Reading a nanobody interface on a plasmid stabilization protein

The surface covered here belongs to a plasmid stabilization protein from Opitutae. It is formed by the loop and strand at the start of the chain and two helical stretches that follow, and it mixes hydrophobic side chains with charged ones. The binder is a nanobody of 114 residues. Every structure and binding effect described below is inferred by computation, and none has been observed in an experiment.

Target sequence: MPVELRLSKRFLKSLQKLSDEEHARVEDALIRLQKIWGAPHQHTGLSIRRLHSGYFECRAGLDLRIVYRISLDGLEIVLAGNHDDVRRLLRNE

Starting binder: QVQLVESGGGLVQAGGSLRLSCAASGSISSSSRAGWYRQAPGKQRELVAAISILGRIKYADSVKGRFTLSRDNAKNTVYLQMNSLKPEDTAVYYCNVLSAYDYWGQGTQVTVSS

A model of the two together, with the target as the first chain:
Amino acid sequence: MPVELRLSKRFLKSLQKLSDEEHARVEDALIRLQKIWGAPHQHTGLSIRRLHSGYFECRAGLDLRIVYRISLDGLEIVLAGNHDDVRRLLRNE
Amino acid sequence: QVQLVESGGGLVQAGGSLRLSCAASGSISSSSRAGWYRQAPGKQRELVAAISILGRIKYADSVKGRFTLSRDNAKNTVYLQMNSLKPEDTAVYYCNVLSAYDYWGQGTQVTVSS
């Protein structure tokens, strides 16, 4: 089964403040993320880290990260943002 | 396993229209980038139009305003409406779907005569 990405309302809102280049980087990272979960033997360097509260993060650029968690049918994408955005998310959990 | 089957290519006079279809034979994630590339003889394959997983559509500058990309996820099909065709649009057109796997069609020839 191909991995499905569920784009949360929070994630969609976080995209509104990103540049067109940052949007493109987020999309490229999401494609790479699907490759890891759908085809593990094609592993790429996404710098994936487990965060507390069941979240994971991967890199989409120098100061651009995607926070996600595992859902029943695939991955729930929670946030795209910088280091401070991720810290703020985790503080409220 | 997914196979992509292109259709709708052919010979057309300049100024005419063609609609390319790309149907997937299996299940494709709705979270996939999909689009069309083309390759003319002696040239490198180039992007024509693509729709991202975030729903953004990108067109090559040479086709903007003439070509329209659309996607029907229920039918697992991607379409390219090509209007106001020019001889410079002559190429083999390839469907591409990218997610966990990178799928390519075999190509369909589009020939635009003067």
């Amino acid at each position: 089964m191909p991995v499905e990405l569920r784009l949360s309302k929070r994630f969609l809102k976080s995209l509104q403040k990103l540049s067109d280049e940052e949007h493109a980087r987020v999309e490229d990272a999401l494609i790479r993320l699907q490759k890891i979960w759908g085809a593990p033997h094609q592993h790429t360097g996404l710098s994936i880290r487990r965060l507390h509260s069941g979240y994971f993060e991967c890199r989409a650029g120098l100061d651009l990260r995607i926070v996600y968690r595992i859902s029943l049918d695939g991955l729930e994408i929670v946030l795209a943002g910088n280091h401070d955005d991720v810290r703020r998310l985790l503080r409220n959990e | 396993q997914v196979q992509l089957v292109e259709s709708g290519g052919g010979l057309v006079q300049a100024g005419g229209s063609l609609r390319l279809s790309c149907a997937a034979s299996g299940s494709i994630s709705s979270s996939s980038r999909a689009g069309w590339y083309r390759q003319a003889p002696g040239k490198q394959r180039e992007l024509v139009a693509a729709i991202s997983i975030l729903g953004r559509i990108k067109y090559a500058d040479s086709v903007k305003g003439r070509f329209t990309l659309s996607r029907d996820n229920a039918k697992n099909t991607v379409y390219l409406q090509m209007n106001s065709l020019k001889p410079e649009d002559t190429a083999v057109y390839y469907c591409n779907v990218l997610s966990a796997y990178d799928y390519w069609g075999q190509g369909t020839q589009v020939t635009v005569s003067s």

Residues are numbered sequentially along each chain, without an antibody numbering scheme. At the start, the binder's CDR1 loop runs from the target's P2, E4 and L5 across to its D28 and I31. CDR2 meets target residues from F11 to L30, and CDR3 touches the target's I31. Each variant makes one or more changes to the best binder so far, called the incumbent, and is compared with it.

1. Q: What happens with L54->Y + L98->D, in CDR2 and CDR3? A: The variant is predicted to bind more tightly and becomes the incumbent. Like the leucine, Y54 rests on the target's F11 and L15, but it also packs against target E27 and hydrogen-bonds to the backbone of target H23. Position 98 trades hydrophobic contact with target I31 for a salt bridge to target K35. Elsewhere, binder R33 settles against target E27, the backbone of binder S99 bonds to K35, and binder S29 leaves target P2. Both new side chains find polar partners, though this variant cannot divide the credit between them.

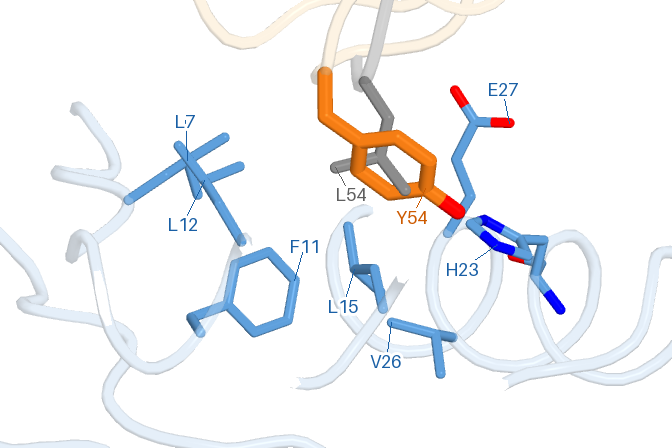
L54->Y is shown with the old side chain in gray, the new one in orange and target residues, including F11, L15, H23 and E27, in blue. Only one of the repeated predictions is pictured each time, with dashes for its possible hydrogen bonds; a bond that most other predictions lack is treated as absent in the text.

2. Q: How does S29->R + S52->T, in CDR1 and CDR2, compare? A: Tighter binding is predicted, and both changes are carried forward. S29 offers the target's E4 a hydrogen bond, whereas the longer, positive R29 forms a salt bridge with it and packs along both E4 and target P2. T52, a methyl group larger than serine, turns a glancing touch on target E27 into real packing. Binder S31 gains a hydrogen bond to target Q34 while losing one to the backbone of target L5. Binder I53 reaches target I31, Y54 adds a bond to the E27 backbone, and R56 stops packing on target H23. Either change, or both, could account for the gain.

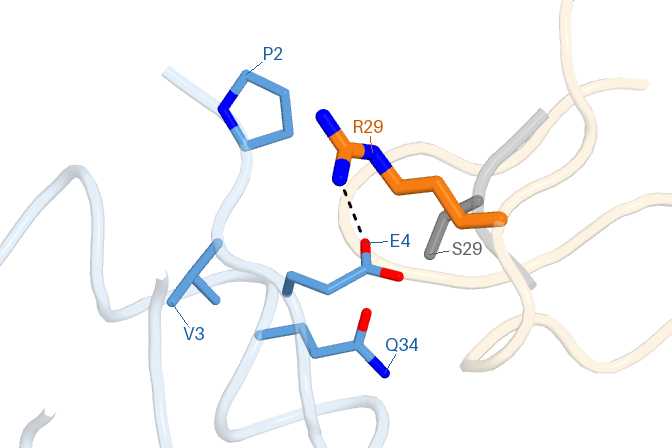
S29->R is shown with target residues P2, V3, E4 and Q34.

3. Q: What does R29->F do in CDR1? A: This variant is predicted to bind far more weakly, so R29 stays. The arginine's salt bridge to target E4 and its packing on E4 and P2 disappear, and phenylalanine finds no lasting contact. Binder S31 returns to the target's L5 backbone but gives up a bond to Q34, and the contacts just gained by binder I53 and Y54 are lost. Serine and arginine can both bond to a carboxylate, which suggests that this site needs a polar partner more than it needs bulk.

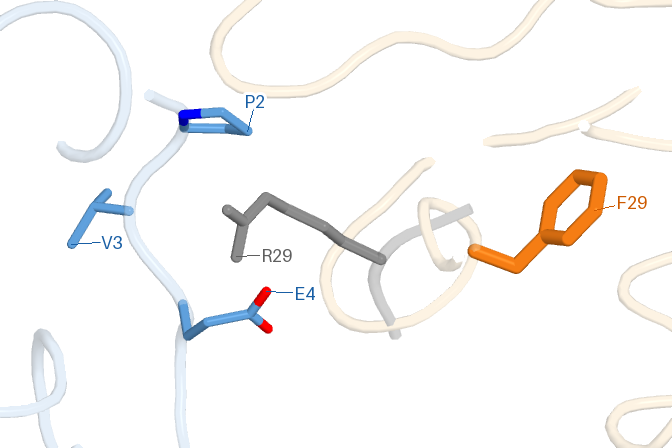
R29->F is shown with target residues P2, V3 and E4.

4. Q: What follows from T52->K in CDR2? A: The prediction is much weaker binding, and threonine is kept. K52 still packs on the target's E27 and even adds a salt bridge to it. However, binder R33 loses its packing on E27, and binder Y54 loses its bond to that residue's backbone. A long, positive side chain may crowd a glutamate that already has several partners. A new salt bridge has to be weighed against what it displaces.

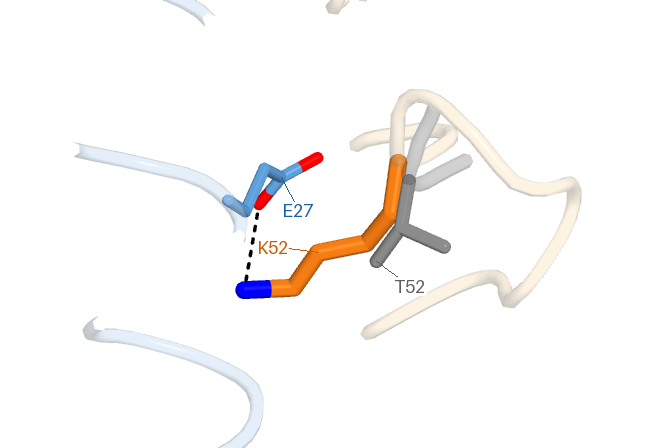
T52->K is shown with target residue E27.

5. Q: How does Y54->L, restoring the starting residue in CDR2, fare? A: It is predicted to bind far more weakly, and the incumbent stands. Leucine keeps the packing on the target's F11, L15 and E27, but cannot supply tyrosine's hydrogen bonds to the backbone of H23 and E27. Binder R33 also slips off E27, while binder R56 regains packing on H23. This single change isolates the value of Y54, which probably lies in combining a broad hydrophobic ring with a hydroxyl group.

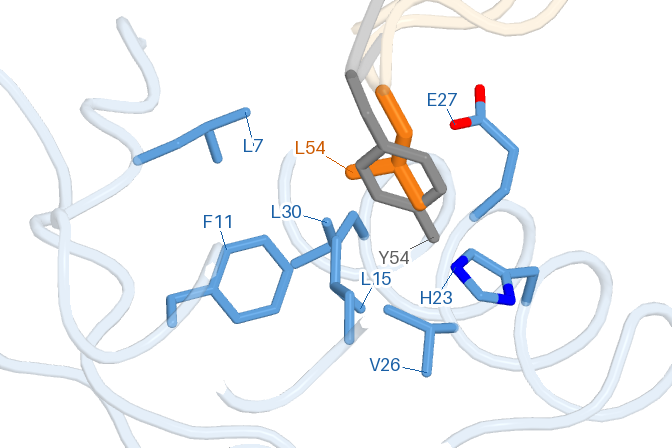
Y54->L is shown with target residues including F11, L15, H23 and E27.

6. Q: What comes of R33->Q + Y54->G, in CDR1 and CDR2? A: Binding is predicted to be far weaker, with no dependable placement of the binder, and neither change is kept. In the incumbent, R33 forms salt bridges with the target's E27 and D28 and packs on E27 and I31. Glutamine lacks the charge for those bridges, and glycine has no side chain to cover target F11 and L15. Either loss could be responsible, and the new contacts are too uncertain to read.

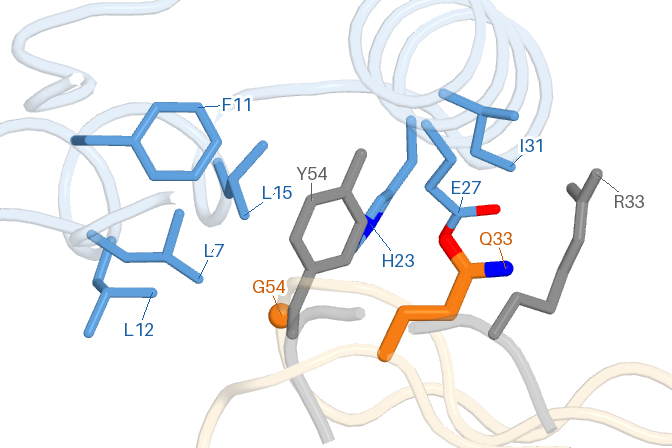
R33->Q + Y54->G is shown with target residues including F11, L15, H23, E27 and I31.

7. Q: What is the effect of S99->E in CDR3? A: The variant is predicted to bind much more weakly and is dropped, its position on the target left uncertain. S99 hydrogen-bonds to the target's K35 through its backbone. A glutamate near a lysine may look attractive, but that bond does not use the side chain. One possibility is that a larger, charged residue beside binder D98 disturbs the loop.

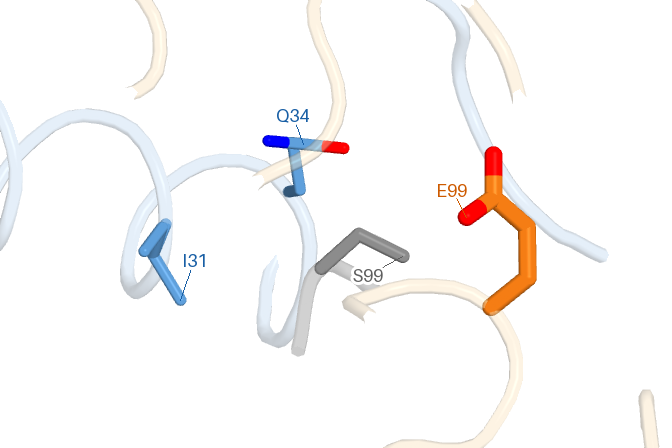
S99->E, laid onto the earlier design's pose, is shown with target residues I31 and Q34.

8. Q: Where does I53->L + D102->S, in CDR2 and CDR3, lead? A: It leads to far weaker predicted binding, and the incumbent is unchanged. L53 retains isoleucine's packing on the target's E27, L30 and I31, along with its backbone bond to E27. Position 102 only grazes target K35, before and after. The visible loss is a hydrogen bond from binder S31 to target Q34, so the contacts do little to explain a drop this large. Altered branching at 53 or the missing charge at 102 might matter.

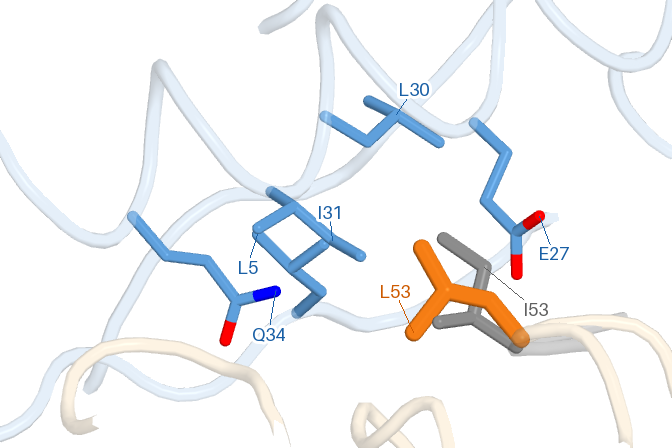
I53->L is shown with target residues L5, E27, L30, I31 and Q34.

9. Q: What about D98->N + S99->N, side by side in CDR3? A: The pair is predicted to bind much more weakly and is set aside, with no reliable arrangement of the complex emerging. In the incumbent, both positions hold the target's K35, D98 by a salt bridge and S99 by a backbone bond. Asparagine resembles aspartate in shape but lacks its charge, and it is bulkier than serine. Both differences could plausibly loosen the hold on K35.

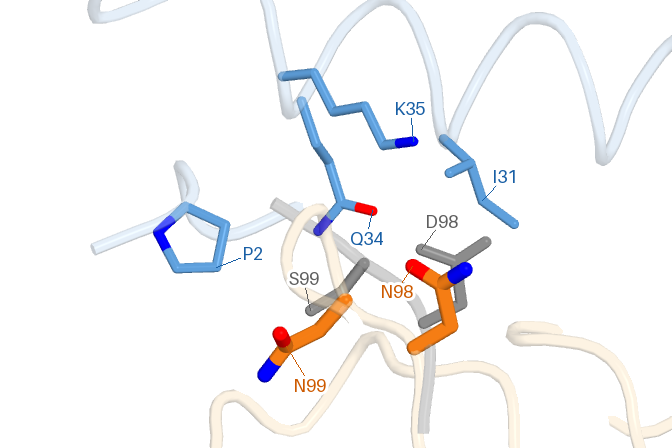
D98->N + S99->N is shown with target residues P2, I31, Q34 and K35.

10. Q: How does the binder respond to R33->S + A100->H, in CDR1 and CDR3? A: Predicted binding is far weaker, the binder cannot be placed with confidence, and both changes are discarded. Serine has neither the reach nor the charge that R33 brings to the target's E27, D28 and I31. Histidine puts a ring where the small A100 fits against target P2 and Q34. Both variants lacking R33 fare poorly, but each has a second change, so the arginine's importance remains an inference.

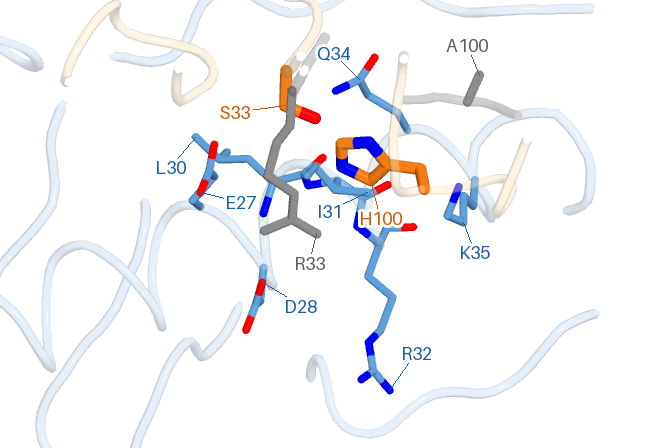
R33->S + A100->H, laid onto the earlier design's pose, is shown with target residues including E27, D28, I31 and Q34.

11. Q: What does S99->G bring to CDR3? A: This variant is predicted to bind more tightly and takes over as the incumbent. The backbone bond to the target's K35 survives without the serine side chain. Next door, binder A100 exchanges packing on target Q34 for a backbone hydrogen bond to it. Glycine permits backbone angles that other residues find costly, which may let the loop settle closer. That reading also fits the poor outcomes of the variants with glutamate or asparagine here.

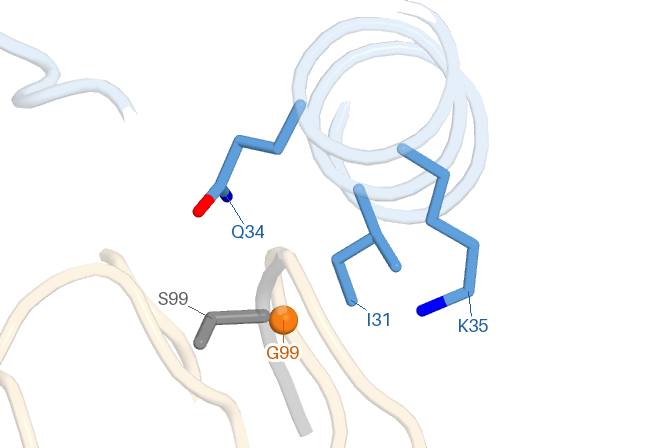
S99->G is shown with target residues I31, Q34 and K35.

12. Q: How does Y54->P + D98->L, in CDR2 and CDR3, turn out? A: Much weaker binding is predicted, without a trustworthy model of the complex, so Y54 and D98 remain. By now Y54 packs on the target's F11, L15, H23 and E27 and bonds to the backbone of the last two. Proline has neither its reach nor its hydroxyl and constrains the loop, while leucine cannot replace D98's salt bridge to target K35. Their separate costs are unknown.

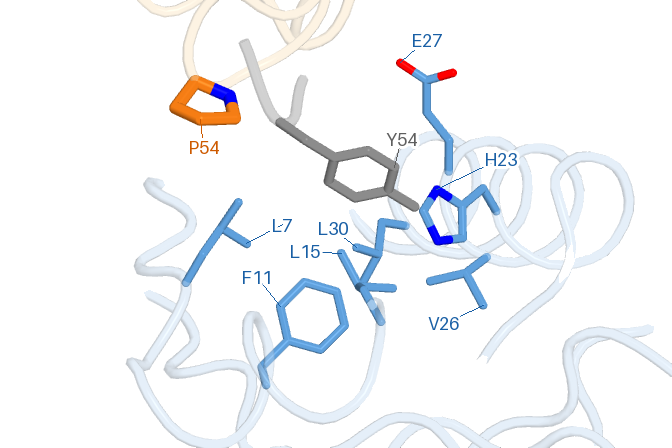
Y54->P, laid onto the earlier design's pose, is shown with target residues including F11, L15, H23 and E27.

13. Q: Does Y101->F in CDR3 make a difference? A: The variant is predicted to bind about as tightly as the incumbent, which keeps its place. Both rings pack on the target's P2. The tyrosine hydroxyl has no hydrogen bond to the target here, which may be why removing it matters so little.

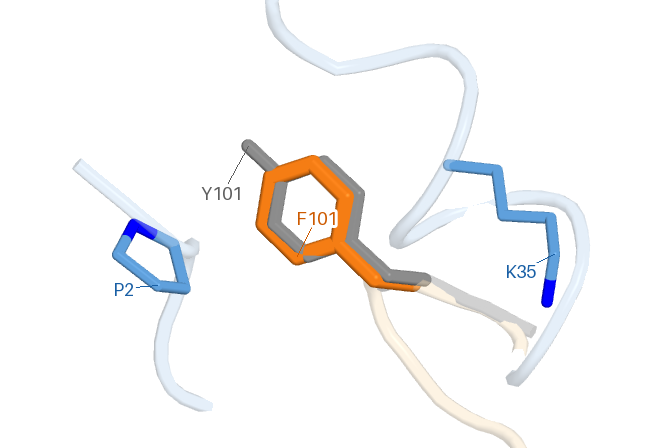
Y101->F is shown with target residues P2 and K35.

14. Q: What results from Y54->K in CDR2? A: The binder is predicted to bind far more weakly, with its placement in doubt, and tyrosine is retained. Lysine is long and can donate hydrogen bonds, but it lacks the flat ring that covers the target's F11 and L15. It would also bring a charge to that hydrophobic patch, a cost that nearby target E27 apparently does not offset.

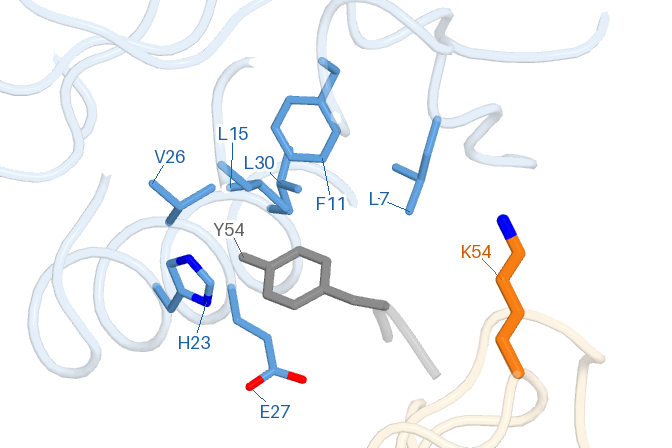
Y54->K, laid onto the earlier design's pose, is shown with target residues including F11, L15, H23 and E27.

15. Q: What happens with I53->M + D98->V, in CDR2 and CDR3? A: The combination is predicted to bind much more weakly and is not adopted. M53 abandons isoleucine's contacts with the target's E27, L30 and I31 and lies on L5 and L7 instead. V98 packs on target I31, leaving binder D102 to form the salt bridge to K35. Binder Y54 gains target L7 and R56 packs on H23, but binder R29 loses its bridge to target E4, S31 a bond to Q34, and R33 its packing on I31. The interface seems to shift, with the new contacts failing to repay the old, and neither change can be singled out.

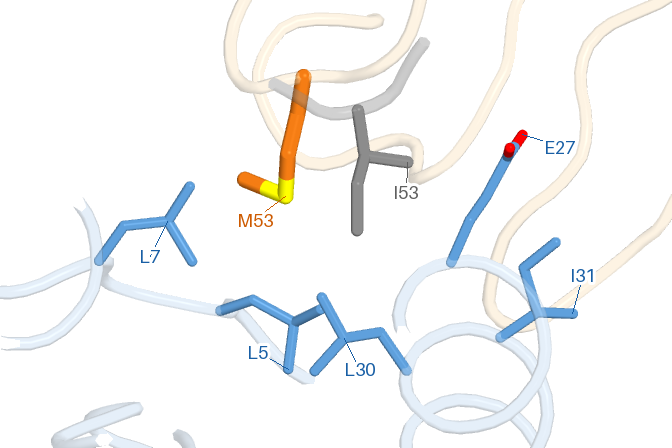
I53->M is shown with target residues L5, L7, E27, L30 and I31.

16. Q: What does R56->T do in CDR2? A: It is predicted to bind more tightly and becomes the incumbent. R56 hydrogen-bonds to the target's H23, whereas T56 has no consistent contact with the target, so the contacts do not explain the gain. Perhaps holding a long, flexible arginine in place costs more than its bond returns.

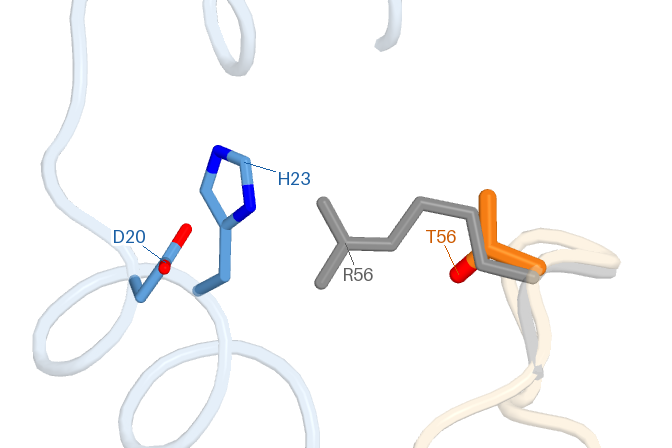
R56->T is shown with target residues D20 and H23.

The best design overall carries S29->R + S52->T + L54->Y + R56->T + L98->D + S99->G. It is predicted to bind far more tightly than the starting binder, and its interface is modelled with confidence.

Final binder: QVQLVESGGGLVQAGGSLRLSCAASGSIRSSSRAGWYRQAPGKQRELVAAITIYGTIKYADSVKGRFTLSRDNAKNTVYLQMNSLKPEDTAVYYCNVDGAYDYWGQGTQVTVSS

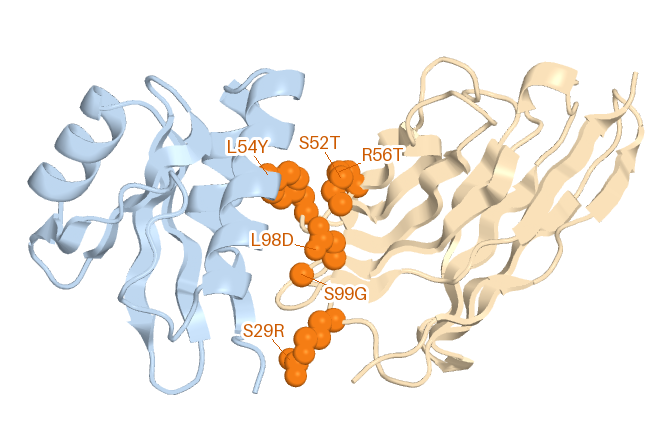
The whole final complex is shown with the target in pale blue, the binder in pale orange and the side chains that differ from the start as orange spheres.

The predictions favor a binder that covers this target's hydrophobic patches while pairing with the charges around them. The clearest preferences are tyrosine at binder position 54, packing on target F11 and L15 and bonding to the helix backbone, and arginine at 29, facing target E4. Compact residues suit the tight spots: threonine at 52 against target E27, and glycine at 99, whose backbone holds target K35.

With less certainty, because they are only changed in pairs, the predictions also favor R33 for target E27 and D28, I53 for target L30 and I31, D98 for target K35, and a small A100 beside target Q34. Binder S31, never varied, adds hydrogen bonds to Q34. Position 101 accepts tyrosine or phenylalanine, and 56 does better with threonine than arginine. The predictions argue against replacing the tyrosine at 54, putting a hydrophobic ring at 29, removing the charges at 33 and 98, or placing a long charged residue at 52 or 99 simply because an opposite charge lies nearby.